The target was a lipocalin-like domain-containing protein.

Target sequence: MHRFSARMRASLALLVLGMALPWSATMAQPALKDQIVGTWSYVSVDLIRSDGTRIPLFGPNPQGQANFDSNGRYILMTVRAGQAKFASTSRMEGTPEENKAVVLGSIAHFGRYTVDEANRTITFHIETSTFPNWNGTEQKRPFTVTGDELTWQTPASTGDGIAEVVLKRAK

Starting nanobody (VHH) binder, numbered sequentially: QWQLVESGGGLVQAGGSLRLSCTASGFTLVIFAMGWYRQTAGNEREWVAFIDDAGYTMYADSVKGRFTISRDNAKNTVYLQMNSLKPEDTAVYYCAALILDTLKFSWGQGTPVTVSS

Co-folded model of the target and the binder:
Amino acid sequence: MHRFSARMRASLALLVLGMALPWSATMAQPALKDQIVGTWSYVSVDLIRSDGTRIPLFGPNPQGQANFDSNGRYILMTVRAGQAKFASTSRMEGTPEENKAVVLGSIAHFGRYTVDEANRTITFHIETSTFPNWNGTEQKRPFTVTGDELTWQTPASTGDGIAEVVLKRAK
Amino acid sequence: QWQLVESGGGLVQAGGSLRLSCTASGFTLVIFAMGWYRQTAGNEREWVAFIDDAGYTMYADSVKGRFTISRDNAKNTVYLQMNSLKPEDTAVYYCAALILDTLKFSWGQGTPVTVSS
Repeated sequence: MHRFSARMRASLALLVLGMALPWSATMAQPALKDQIVGTWSYVSVDLIRSDGTRIPLFGPNPQGQANFDSNGRYILMTVRAGQAKFASTSRMEGTPEENKAVVLGSIAHFGRYTVDEANRTITFHIETSTFPNWNGTEQKRPFTVTGDELTWQTPASTGDGIAEVVLKRAK
Repeated sequence: QWQLVESGGGLVQAGGSLRLSCTASGFTLVIFAMGWYRQTAGNEREWVAFIDDAGYTMYADSVKGRFTISRDNAKNTVYLQMNSLKPEDTAVYYCAALILDTLKFSWGQGTPVTVSS
């Protein structure tokens, strides 16, 4: 058996490596966590009832953003569109009805997030919320991410529906 | 103890009108929204109309343009103005209140509506 030259073996190895690299790169998908990173605008926040009725929990055109950074921190804010301004110019001088409308029509919180790739869940580890009863609590959310769409849901509850959040990637 | 009390049902000829009302009392939880369902014998309750605390309204396709829902927050009362009634609108009409904390409906006892041809 005669040995091939080292130059021919090196050339064959380079060809094999070159073919594998492009093929491996085109087959790889980013981890779900990496796909979530970025800024997302709200599309809808609906209660989906078992009878198929959809009730928009922040009206038909919710406003707000969710941001997920690469270091595992998040912030989100959801606001009903077209909320009436206070009659007073002072934020501290709302009527009871004005104050209630703001509470019912808005929520914001931030903290850390984790992604369970196998079960396709986001967990929000809430540090601070505008509803303070959520401070130091966790919310687990089944989710999907597909290109520029992110959707998460409340887990099934003893109620007769599921809350669903739909977001689009901000441009 | 909470309750939802409906009124305004009855017998009416086709093309006629009725106004239903529903008053909520005794609730210690926040009612996010109120609405109406209807039920015919042997069928599940069918959604009719909904109004949320901010005044956003929704209607089933079968009643759009004929029915109008409104709310008087001071009285914790919702109204369903039903115009151009058809025999197909014959049902027991139930008031429903969506409780914010649980996202569950509370139901009234129902008010019958009969539309004769």

All structures and binding effects described here were computed, not measured.

## Mutant 1: D52Y

The prediction was that D52Y greatly weakened binding. In the starting design, the first incumbent, Asp52 of CDR2 formed a salt bridge with target Arg80. Tyrosine removed the charge and added bulk, either of which could explain why the mutant had no reliable pose.

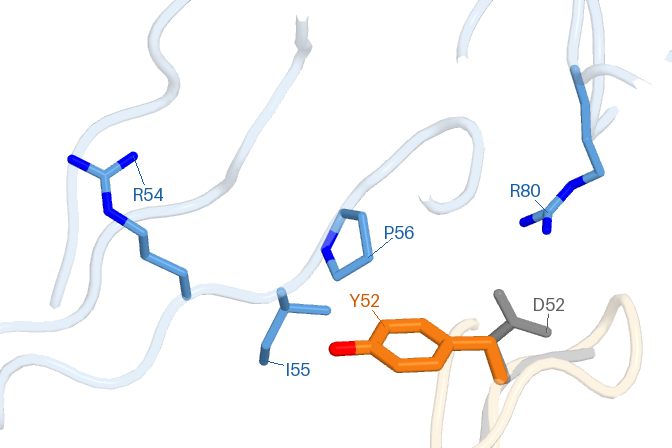
D52Y overlaid on the incumbent's pose, with the old side chain gray, the new one orange, and target Arg54, Ile55, Pro56 and Arg80 blue. The close-ups each come from a single predicted structure, whose polar contacts are dashed; some don't hold up in repeat predictions, and the text doesn't count them.

## Mutant 2: V30S/L98V

The predicted effect of V30S/L98V on affinity was strongly detrimental. Val30 of CDR1 had grazed target Lys100 and Leu104, while Leu98 of CDR3 lay against target Leu47 and Ile55. The mutant could not be placed confidently. Valine may have been too short for that hydrophobic pair, but neither replacement was tested alone.

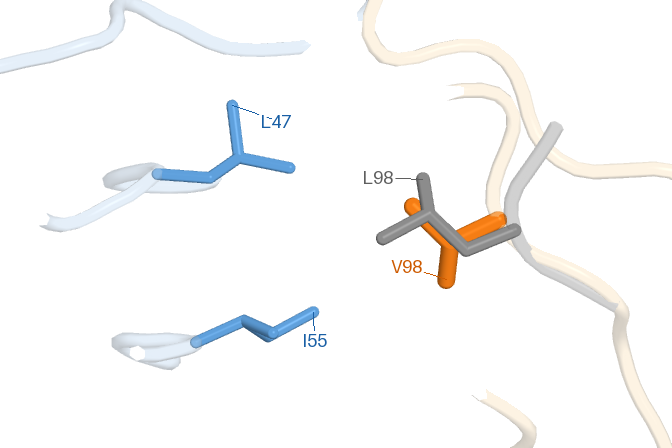
L98V overlaid on the incumbent's pose, with target Leu47 and Ile55.

## Mutant 3: D53Y

Owing to D53Y, the modelled complex strengthened. Asp53 of CDR2 had rested on target Leu104. Tyrosine kept that contact, reached target Ala101 and hydrogen-bonded to the backbone of target Gly105. A ring with a polar tip probably suited this largely nonpolar helical patch better than a short carboxylate. This mutant became the incumbent.

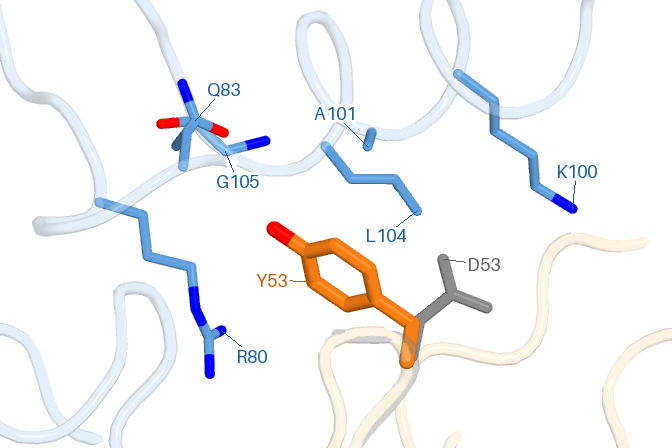
D53Y with target residues including Ala101, Leu104 and Gly105.

## Mutant 4: L29S/L103Y

L29S/L103Y was predicted to strengthen binding. In CDR3, Leu103 had contacted target Leu47, and the larger tyrosine spanned both Leu47 and Ala163 on the target's strands. Position 29 of CDR1 made no consistent contact before or after. Wider nonpolar coverage by Tyr103 was therefore the likelier cause, although it was not isolated. Both replacements were carried forward.

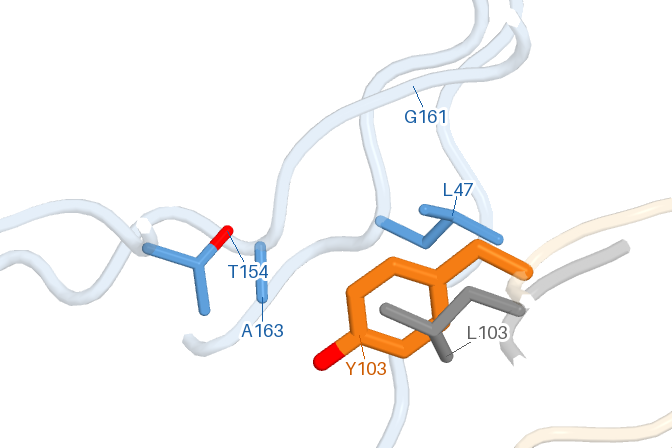
L103Y with target Leu47, Thr154, Gly161 and Ala163.

## Mutant 5: D52W/Y53F/Y56W

For D52W/Y53F/Y56W, the computed effect on affinity was severely detrimental, and no credible pose emerged. These CDR2 replacements removed the charge paired with target Arg80, deleted the hydroxyl suited to bonding with target Gly105, and enlarged the ring lying on target Pro56 and Pro60. Loss of the salt bridge was a plausible cause, as in mutant 1, but all three could have contributed.

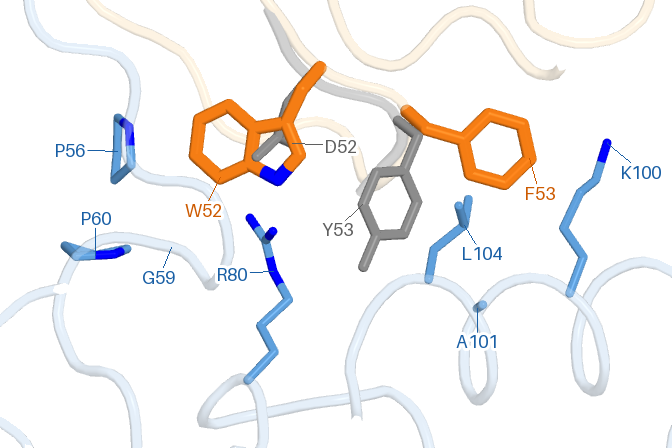
Y53F and D52W overlaid on the incumbent's pose, with target residues including Arg80, Ala101 and Leu104.

## Mutant 6: A54G/Y56D/L98Y

With A54G/Y56D/L98Y, the predicted complex became much weaker. In the binder, Gly54 retained little of alanine's contact with target Arg80. Asp56 gained a salt bridge to that arginine and still met target Pro60, but lost target Pro56. Binder Tyr98 contacted target Leu47 and Ile55 as leucine had, while binder Tyr103 lost its contact with Leu47, perhaps through crowding. The added salt bridge apparently could not offset the lost packing.

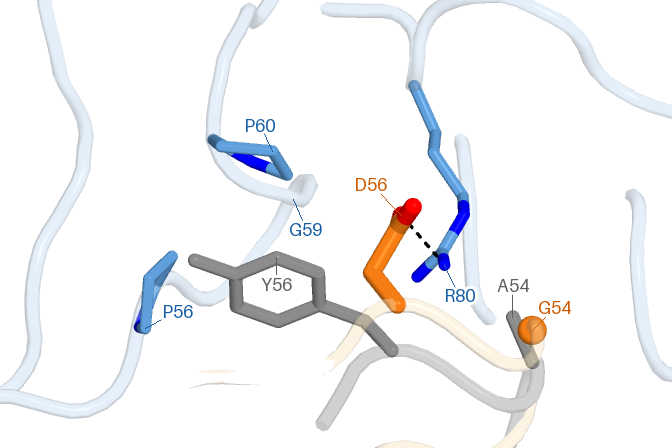
Y56D and A54G with target Pro56, Gly59, Pro60 and Arg80.

## Mutant 7: L100M/T102N

L100M/T102N was expected to leave binding about unchanged. In CDR3, Met100 settled against target Leu57, which leucine had only brushed, and position 102 made no stable contact with either side chain. Binder Met58 also picked up a contact with target Ile55. The extra packing brought no evident benefit, and the incumbent was retained.

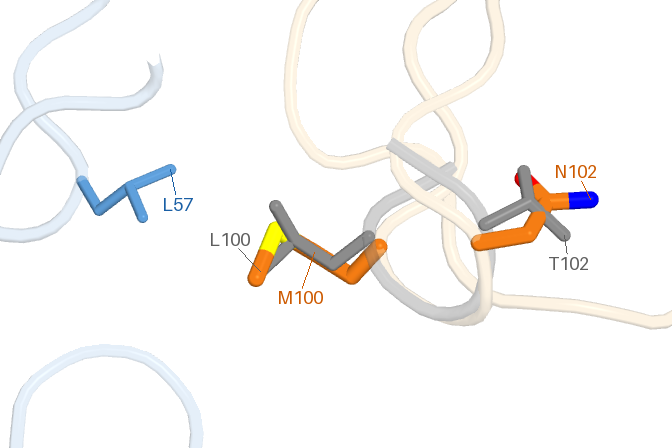
L100M and T102N with target Leu57.

## Mutant 8: Y53D/A54T/I99T

The modelled effect of Y53D/A54T/I99T on affinity was highly unfavorable, and the pose was uncertain. Restoring binder Asp53 removed the tyrosine that had engaged the target helix. Thr54 put a branched side chain where alanine had met target Arg80, whereas Ile99 of CDR3 had no regular contact to lose. Because the starting design had docked with Asp53, the reversion alone seemed an incomplete explanation.

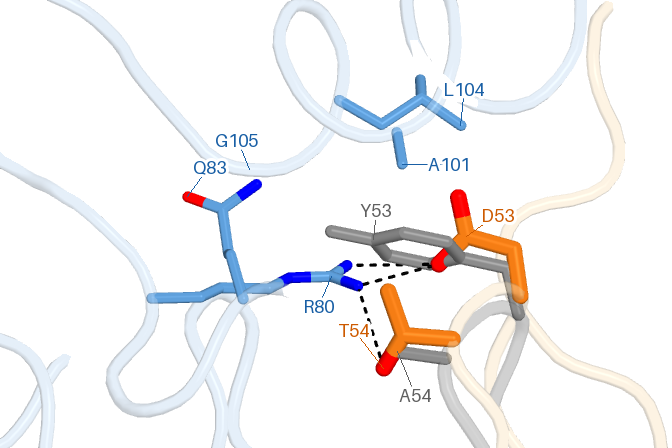
Y53D and A54T with target Arg80, Gln83, Ala101, Leu104 and Gly105.

## Mutant 9: D52Q/Y53M/K104Y

As a result of D52Q/Y53M/K104Y, the computed complex weakened sharply, with no dependable pose. In the binder, Gln52 lacked the charge to pair with target Arg80, Met53 had no hydroxyl to offer target Gly105, and Tyr104 replaced a CDR3 lysine that had lain against target Asp160. Their separate effects could not be resolved.

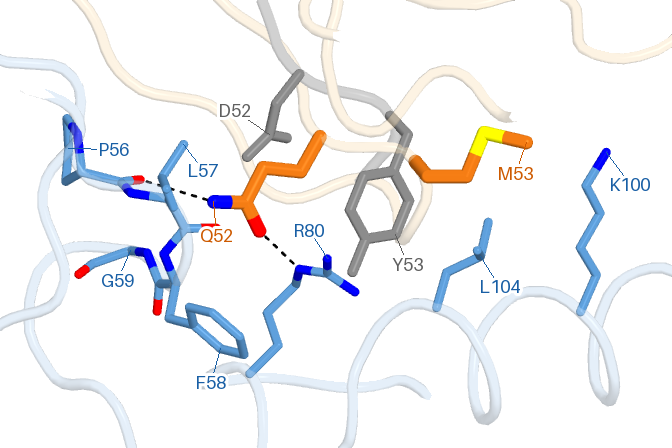
D52Q and Y53M with target residues including Arg80, Lys100 and Leu104.

## Mutant 10: F32L/Y53D/Y103L

The prediction for F32L/Y53D/Y103L was much weaker binding. The binder lost three aromatic rings: Phe32 of CDR1 from target Leu57, Tyr53 from target Ala101 and Leu104, and Tyr103 from target Leu47 and Ala163. No convincing arrangement of the complex remained, possibly because packing was reduced at several sites at once.

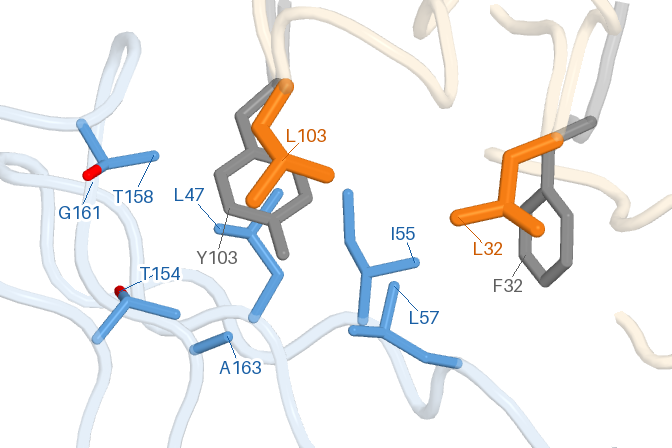
Y103L and F32L with target residues including Leu47, Leu57 and Ala163.

## Mutant 11: Y53M/L100I

The expected effect of Y53M/L100I on affinity was detrimental. Binder Met53 still reached target Leu104, but lost the contact with target Ala101 and the hydrogen bond to target Gly105. Binder Ile100 gave up a marginal contact with target Leu57, and binder Val30 lost target Leu104. Hydrophobicity alone thus seemed insufficient at position 53, although L100I may have contributed.

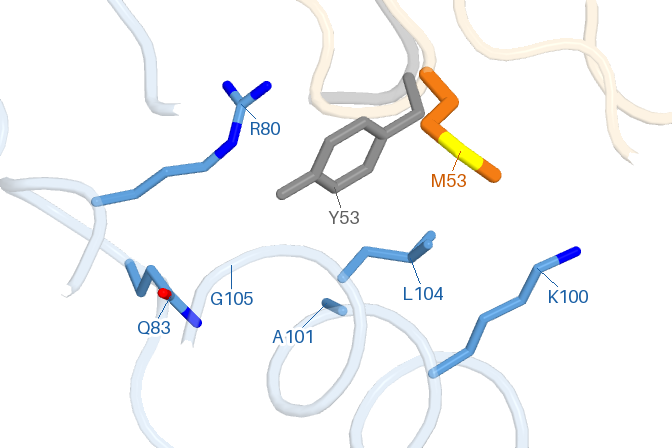
Y53M with target residues including Ala101, Leu104 and Gly105.

## Mutant 12: V30A

After V30A, the modelled complex stayed about as strong as before. The incumbent's Val30 leaned on target Lys100 and Leu104, whereas the shorter alanine made no persistent contact. That packing appeared to contribute little, and the incumbent was kept.

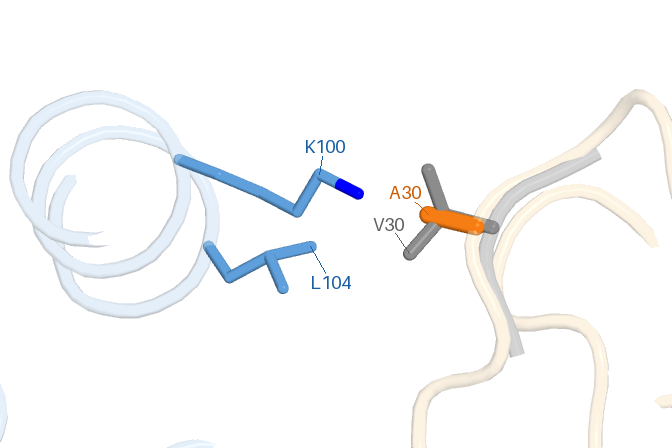
V30A with target Lys100 and Leu104.

## Mutant 13: F32P/D52T

F32P/D52T was predicted to weaken binding greatly, and the mutant could not be positioned reliably. Proline removed the ring resting on target Leu57 and may have distorted CDR1, while neutral threonine could not form the salt bridge with target Arg80. The result matched those of the earlier mutants lacking binder Asp52.

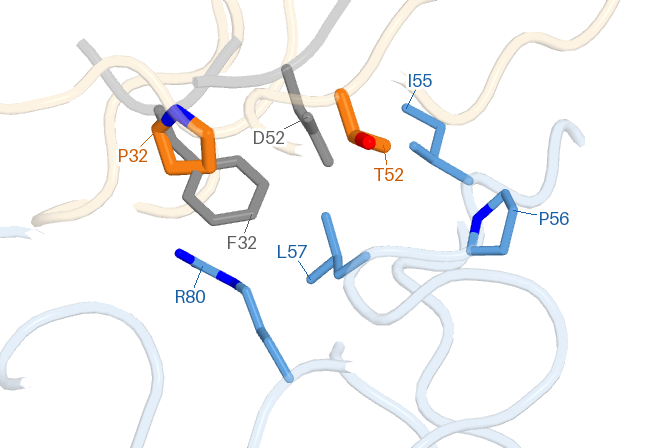
F32P and D52T with target Ile55, Pro56, Leu57 and Arg80.

## Mutant 14: F32M

The computed effect of F32M on affinity was unfavorable. Binder Met32 contacted target Leu57 just as phenylalanine had, so the contacts did not explain the decline. A flexible chain may have covered the leucine less effectively than a flat, rigid ring.

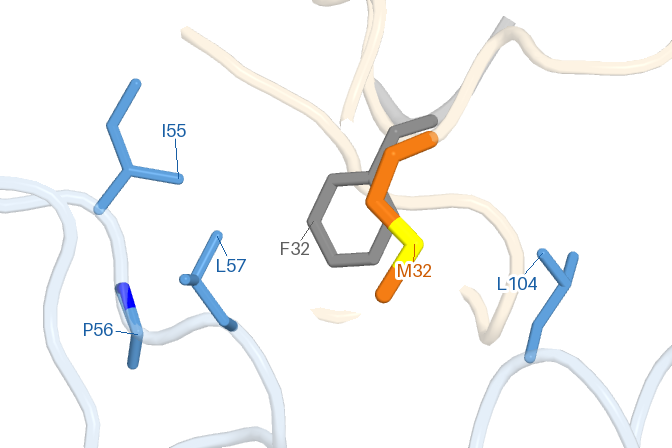
F32M with target Ile55, Pro56, Leu57 and Leu104.

## Mutant 15: F32L

Owing to F32L, the predicted complex weakened. Binder Leu32 only skimmed target Leu57, against which phenylalanine had packed. Together with F32M, this suggested that the site called for the size and shape of an aromatic ring as well as hydrophobicity.

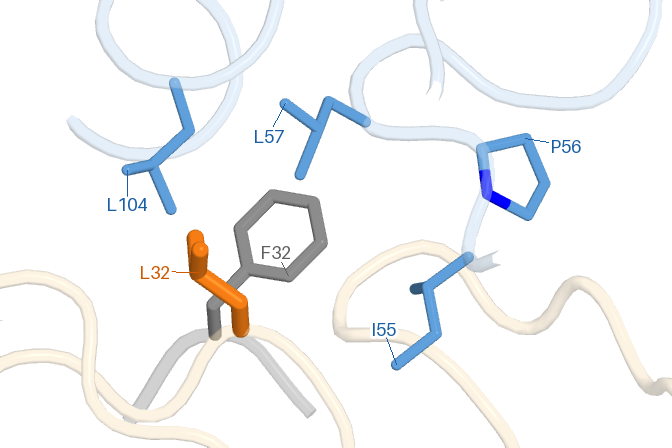
F32L with target Ile55, Pro56, Leu57 and Leu104.

## Mutant 16: V30A/A33L/I99D

V30A/A33L/I99D was expected to strengthen binding. In CDR1, Leu33 reached target Ile55, where alanine had made no lasting contact, and Ala30 kept target Lys100 but lost target Leu104. Binder position 99 had no steady partner before or after. Elsewhere, binder Phe50 gained target Thr53, and binder Leu98 lost target Ile55. Since V30A alone had been about neutral, hydrophobic packing by Leu33 was a plausible source of the gain, though I99D could not be excluded. All three replacements were kept.

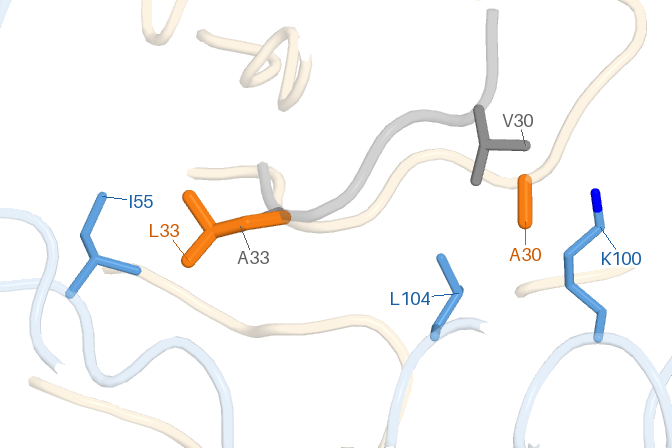
V30A and A33L with target Ile55, Lys100 and Leu104.

## Final design and target preferences

Mutant 16 was the best design overall. It carried L29S/V30A/A33L/D53Y/I99D/L103Y, had a confidently modelled interface, and was predicted to bind far better than the starting nanobody.

Final sequence: QWQLVESGGGLVQAGGSLRLSCTASGFTSAIFLMGWYRQTAGNEREWVAFIDYAGYTMYADSVKGRFTISRDNAKNTVYLQMNSLKPEDTAVYYCAALDLDTYKFSWGQGTPVTVSS

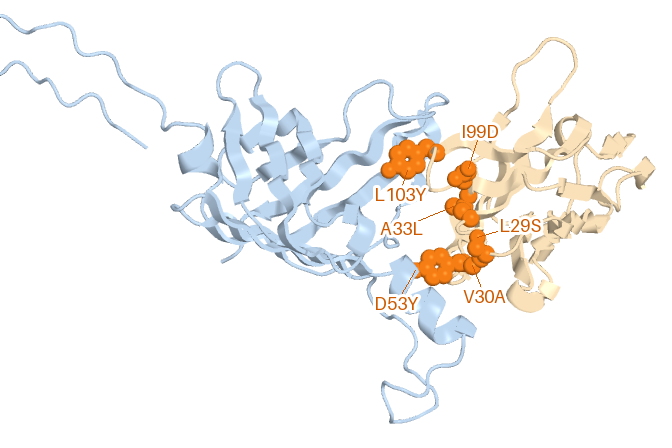
The final complex, with the target pale blue, the binder pale orange, and side chains that differ from the start as orange spheres.

The predictions favored a binder that paired one well-placed negative charge with broad nonpolar packing. Binder Asp52 supplied the charge opposite target Arg80, and every mutant that replaced it fared far worse, although only D52Y tested it alone. Aromatic side chains were preferred at three binder positions: Tyr53 against the target helix, with a hydrogen bond to its Gly105 backbone; Phe32 on target Leu57; and, less certainly, Tyr103 across target Leu47 and Ala163.

Around these, the favored binder covered target Ile55 with Leu33 and Phe50, target Pro56 and Pro60 with Tyr56, and target Leu47 with Leu98. Its framework Tyr37 hydrogen-bonded to target Arg49 and Asp51 but was never varied. Binder positions 30, 100 and 102 tolerated modest changes.

The predictions argued against removing the binder's charge at position 52 or exchanging its rings at 32 and 53 for smaller or more flexible side chains. Replacements at binder positions 54, 56 and 98 were also disfavored, though they were tested only in combinations. Additional contacts, even a salt bridge, did not reliably improve predicted binding, particularly when existing packing was lost.